# Editing a nanobody against an RRM domain-containing protein

The target is an RRM domain-containing protein from jawed vertebrates: MNKLYIGNLSENAAPSDLESIFKDGPFLVKTGYTFVDYPDESWALKAIEALSGKIELQGKPIEVEHSVPKRCHHSEHHQTDPI

The starting binder is a nanobody (VHH): DVQLVESGGGLVQPGGSLRLSCAASGFTSSNAIESWFRQAPGKEREFIGAIRVRNGSPYYAVSEKGRFTISRDNSKNTLYLQMNSLRPEDTAVYYCAADDEDSPYPLPEDFQYWGQGTLVTVSS

Numbering runs sequentially along each chain and follows no antibody scheme. The target site includes two helical stretches, around S16–F22 and W43–L51, and loops carrying K23 and K54–E56. The binder's CDR2 lies against target S20, its CDR3 reaches from target K23 to L51, and its framework residues Y60 and V62 form backbone hydrogen bonds with target E56 and K54.

All structures and outcomes here are computed, not measured. Each candidate is made from, and compared with, the baseline, meaning the best design so far.

## N55T and P108E

Binder N55 hydrogen-bonds to target S20 and the S16 backbone, while binder P108 rests on target L51. With both replaced, the modelled interaction is about unchanged, and the baseline stays. T55 keeps the bond to target S20 and packs against S16 and E19, whereas E108 finds no lasting partner. Threonine's hydroxyl seems an adequate substitute for the amide.

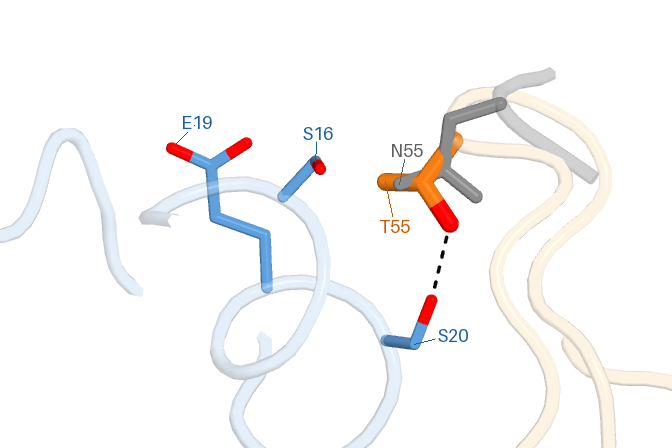
N55T is shown near target S16, E19 and S20, with the old side chain gray, the new one orange and target residues blue. Dashes in these pictures mark polar contacts in a single prediction; the text follows the consensus of the predictions, so the two can differ.

## R52I, Y59A and P104N

Binder R52 lies along target E19, S20 and K23, bonding to the E19 backbone. Y59 covers target S20, I21 and I55, and P104 grazes target F22–D24. These edits are expected to reduce affinity sharply, and no reliable pose emerges. Shrinking two large CDR2 side chains plausibly removes too much packing.

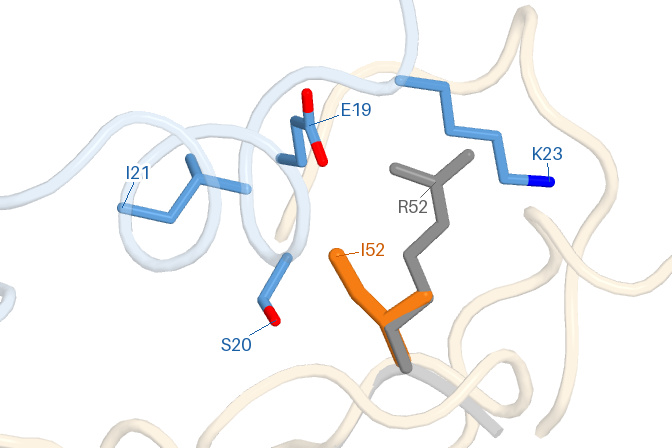
R52I is overlaid on the baseline pose beside target E19, S20, I21 and K23.

## Y59E and D100Y

Binder Y59 bridges target I21 and I55, while D100 only brushes target K23. The modelled interaction gets much weaker. The new contacts are uncertain, but a carboxylate would probably be costly to bury between two isoleucines.

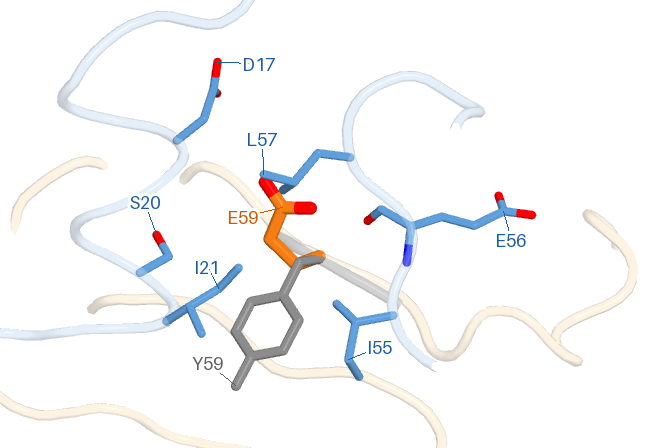
Y59E is overlaid on the baseline pose near target S20, I21 and I55.

## N55S, S57K and Y105E

Binder N55 and S57 both hydrogen-bond to target S20, and Y105 leans on target P39 and W43. A large drop in affinity is predicted, with no dependable placement of the binder. Putting a charge beside the target's tryptophan is one possible cause among the three edits.

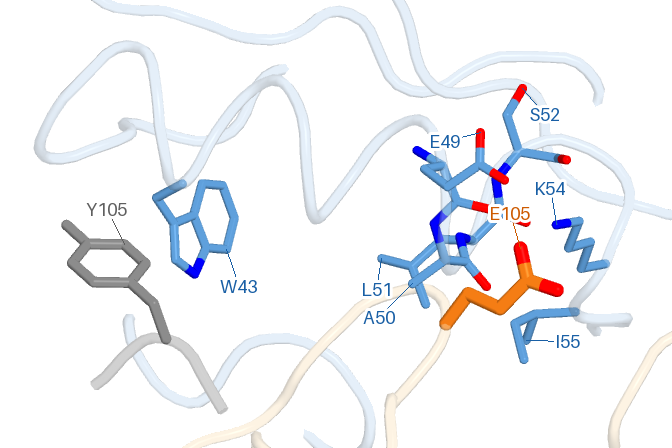
Y105E is overlaid on the baseline pose near target W43, A50 and L51.

## S57L and Y105D

Binder S57 bonds through its backbone to target S20, and the Y105 ring meets target W43. This pair greatly weakens the modelled interaction. The pose is unresolved, though a second loss with an acid at 105 suggests that its surroundings prefer nonpolar groups.

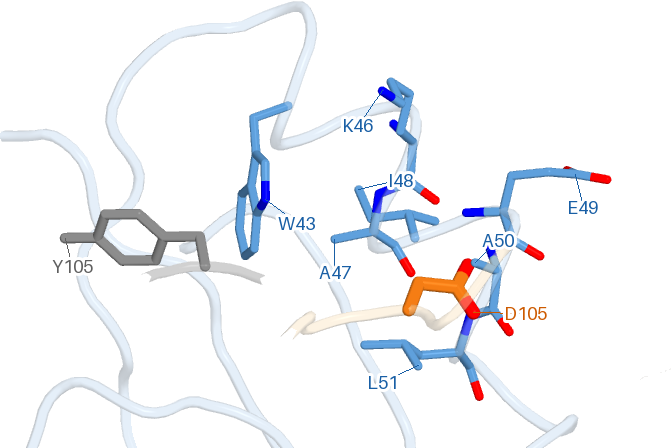
Y105D is overlaid on the baseline pose near target W43, K46, A47 and L51.

## P104V and P106W

Of these CDR3 prolines, P104 skims target F22–D24 and P106 sits against target K23. Replacing both is expected to reduce affinity severely. No trustworthy contacts emerge; the loop may need proline's rigidity, or tryptophan may not fit.

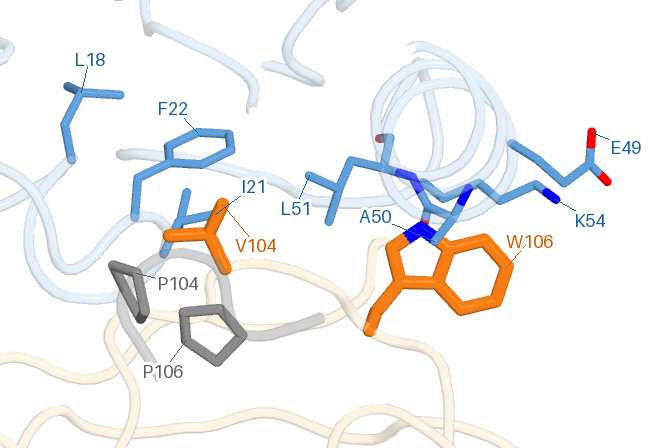
P104V and P106W are overlaid on the baseline pose near target I21, F22, A50 and L51.

## N31D and D100N

Binder N31, in CDR1, and D100, in CDR3, make only glancing contact with target K23. Predicted affinity holds about level, and neither edit is kept. D31 still grazes the lysine and N100 has no stable contact, so both positions appear peripheral here.

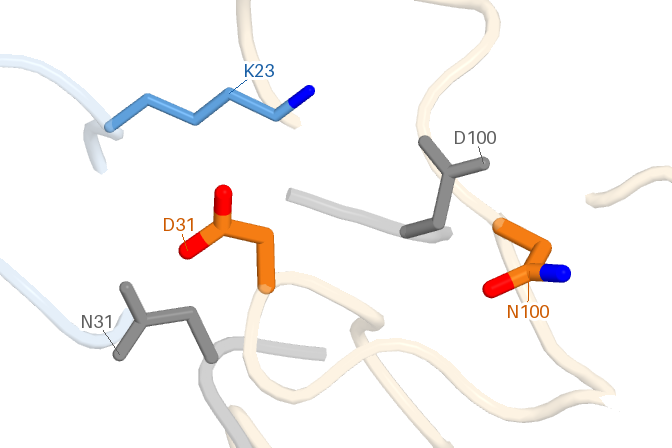
N31D and D100N are shown with target K23.

## Y59I, P106D and D110Q

Binder Y59 contacts target S20, I21 and I55, P106 meets target K23, and D110 has no consistent partner. The modelled interaction becomes far weaker, and the pose is uncertain. Losing the tyrosine ring or the proline seems a likelier cause than the edit at 110.

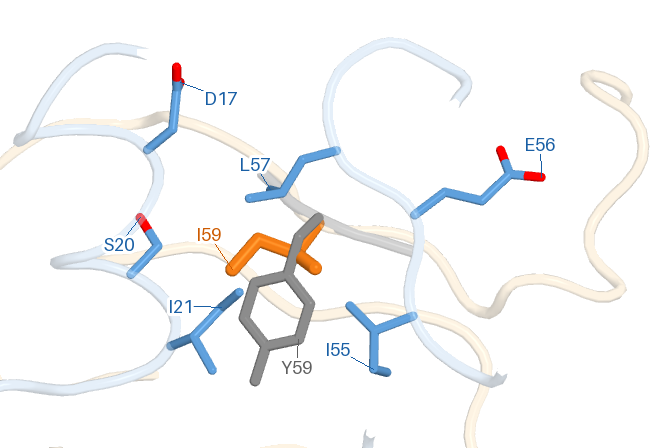
Y59I is overlaid on the baseline pose near target S20, I21 and I55.

## I33M and R52W

Binder I33 and R52 both touch target K23, and R52 also bonds to the target's E19 backbone. Little change in affinity is expected, so the baseline stands. M33 and W52 retain the old packing. The arginine's bond disappears, but the binder's N31 backbone gains one to target K23. Bulk at 52 may therefore matter more than charge.

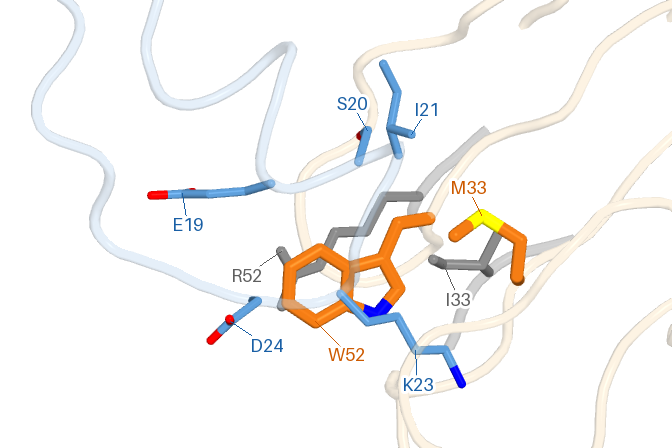
R52W and I33M are shown near target E19, S20 and K23.

## N31E, Y105R and P106W

Binder N31 and P106 adjoin target K23, the former only loosely, while Y105 rests against target P39 and W43. The result is a much weaker modelled interaction with no credible pose. Charge at 105 and tryptophan at 106 have each accompanied earlier losses, and either could be responsible.

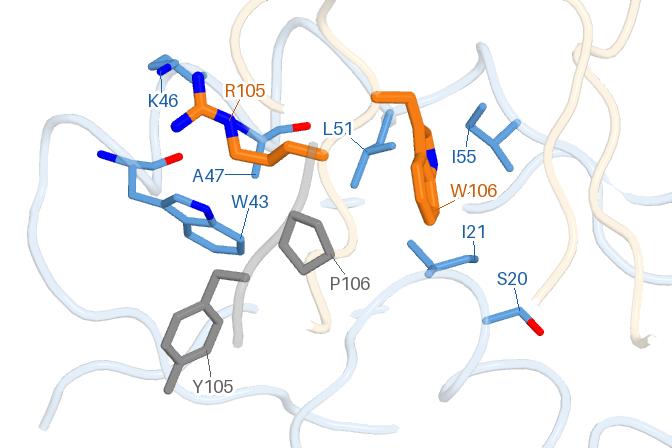
Y105R and P106W are overlaid on the baseline pose near target I21, W43, L51 and I55.

## R52Q, N55R and L107M

Binder R52 and N55 hydrogen-bond to the target's S16–S20 stretch, and L107 lies against target K46 and A47. This candidate is expected to reduce affinity. Its contacts cannot be assigned reliably, but disrupted CDR2 hydrogen bonds are a reasonable guess.

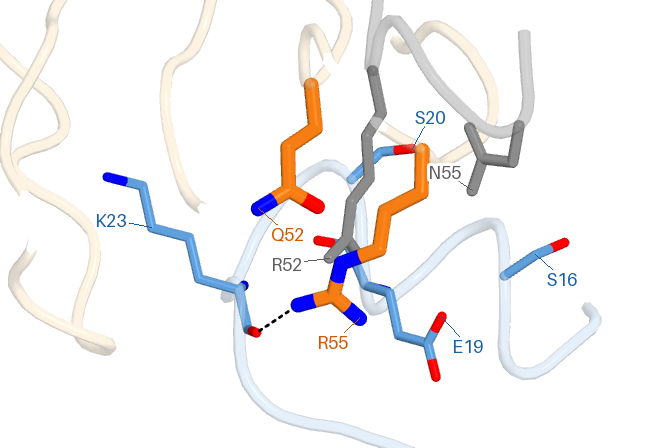
R52Q and N55R are shown with target S16, E19, S20 and K23.

## S103N and Y105F

Binder S103 scarcely reaches target K23, and Y105 contacts target P39 and W43. The modelled interaction gets stronger, and this candidate becomes the baseline. F105 nestles among target W43, K46, A47 and L51, while N103 has no steady partner. Binder D99 loses its salt bridge to target K23, which now touches binder D102. Removing the hydroxyl probably lets the ring settle on a largely nonpolar patch, although the edits are not tested separately.

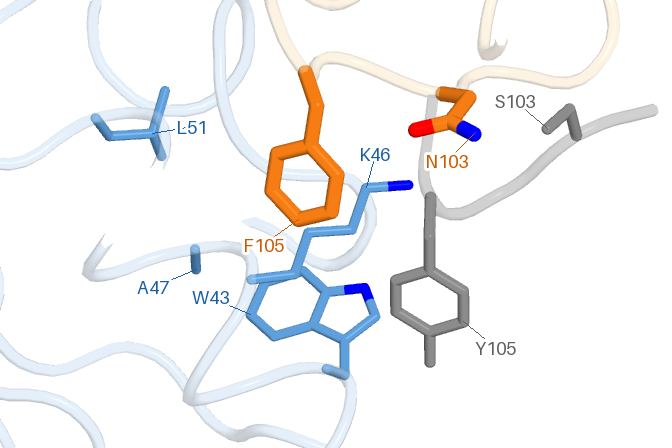
Y105F and S103N are shown near target W43, K46, A47 and L51, with the old binder overlaid on the new pose.

## I33L and S57R

In this baseline, binder I33 grazes target S20, and S57 hydrogen-bonds to target D17 and S20. The pair is expected to enhance affinity, and both edits carry forward. R57 keeps the backbone bond to target S20, forms a salt bridge with D17 and hydrogen-bonds to S16. L33 remains marginal, making the new charge pairing the likelier explanation.

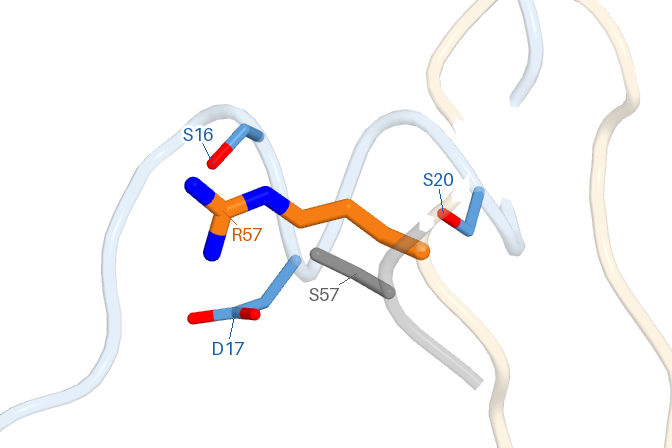
S57R is shown with target S16, D17 and S20.

## Y59D and F105R

Binder Y59 covers target I21 and I55, while F105 occupies the target's W43–L51 patch. Predicted affinity falls steeply, and the binder has no well-defined pose. Both edits put charge against nonpolar surface, which probably cannot compensate for stripping away the surrounding water.

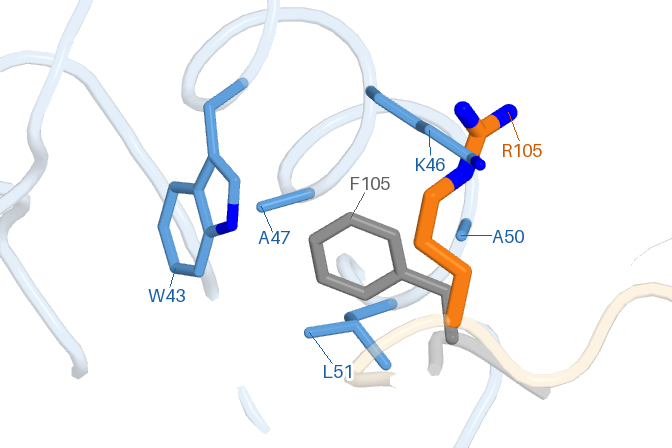
F105R is overlaid on the baseline pose beside target W43, K46, A47, A50 and L51.

## N55T, N103Q and F105L

Binder N55 bonds to target S20, N103 is now modelled bonding to the target's K23 backbone, and F105 spans the target's W43–L51 patch. Together the edits strengthen the modelled interaction, giving a new baseline. T55 keeps the bond to target S20, Q103 lies against target K23 and W43, and L105 contacts target K46, A47 and L51. Binder P106 gains packing with target A50 and I55, though D102 loses a salt bridge to target K23. The smaller leucine may let CDR3 reseat, but no single edit can take the credit.

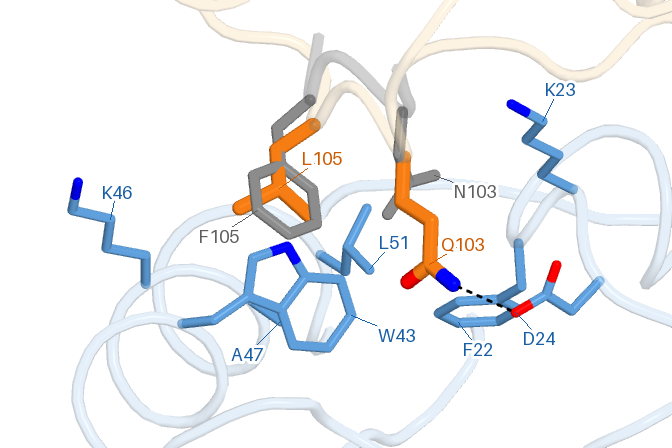
F105L and N103Q are shown near target K23, W43, K46, A47 and L51.

## R57K and Y59L

Binder R57 pairs with target D17, and Y59 lies across target S20, I21 and I55. The modelled interaction gets far weaker, so neither edit is kept. K57 retains the salt bridge and L59 has the same neighbours, so their contacts do not explain the loss. Binder R52 and T55, however, lose hydrogen bonds to target S20, suggesting that arginine, tyrosine or both help position CDR2.

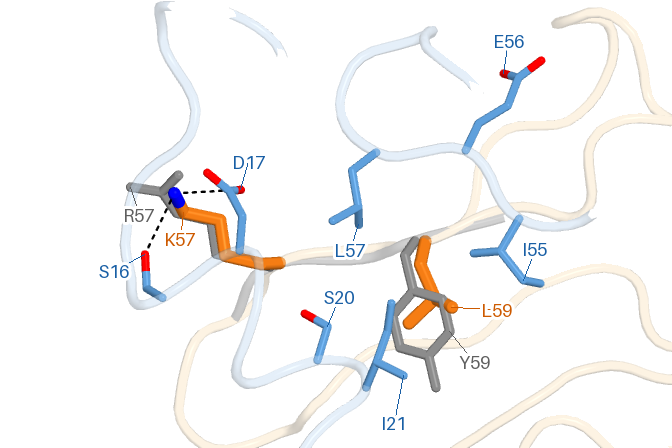
Y59L and R57K are shown near target S16, D17, S20, I21 and I55.

## The design with I33L, N55T, S57R, S103Q and Y105L

The best design overall is predicted to bind far more strongly than the start, with moderate confidence in its interface.

Its sequence is: DVQLVESGGGLVQPGGSLRLSCAASGFTSSNALESWFRQAPGKEREFIGAIRVRTGRPYYAVSEKGRFTISRDNSKNTLYLQMNSLRPEDTAVYYCAADDEDQPLPLPEDFQYWGQGTLVTVSS

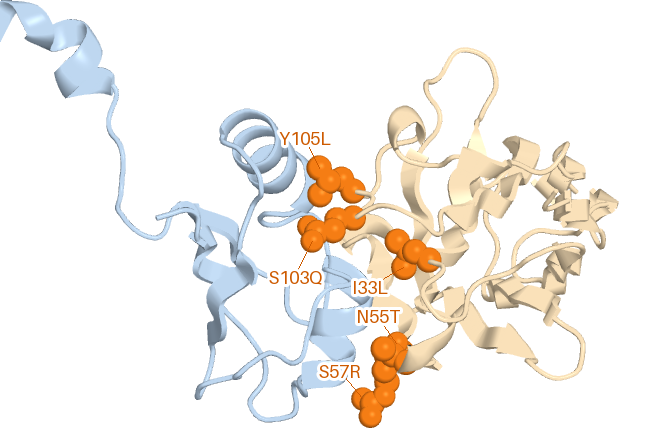
The final complex shows the target in pale blue, the binder in pale orange and side chains that differ from the start as orange spheres.

## What this target wants from a binder

Along the target's S16–S20 stretch, the predictions favor a CDR2 rich in hydrogen bonds: a large side chain at binder position 52, threonine or asparagine at 55, and arginine at 57 facing target D17. Binder R54 adds a salt bridge to target E19. They also favor keeping binder Y59 across target I21 and I55, since every candidate replacing it fares far worse, though always alongside other edits. Framework F47, Y60 and V62 hold the target's K54–E56 loop through packing and backbone bonds.

On the target's W43–L51 helix, the predictions favor leucine or phenylalanine at binder position 105, followed by P106 and L107. They argue against charge at 59 or 105 and against replacing P106, while binder positions 31, 33 and 108 appear more tolerant.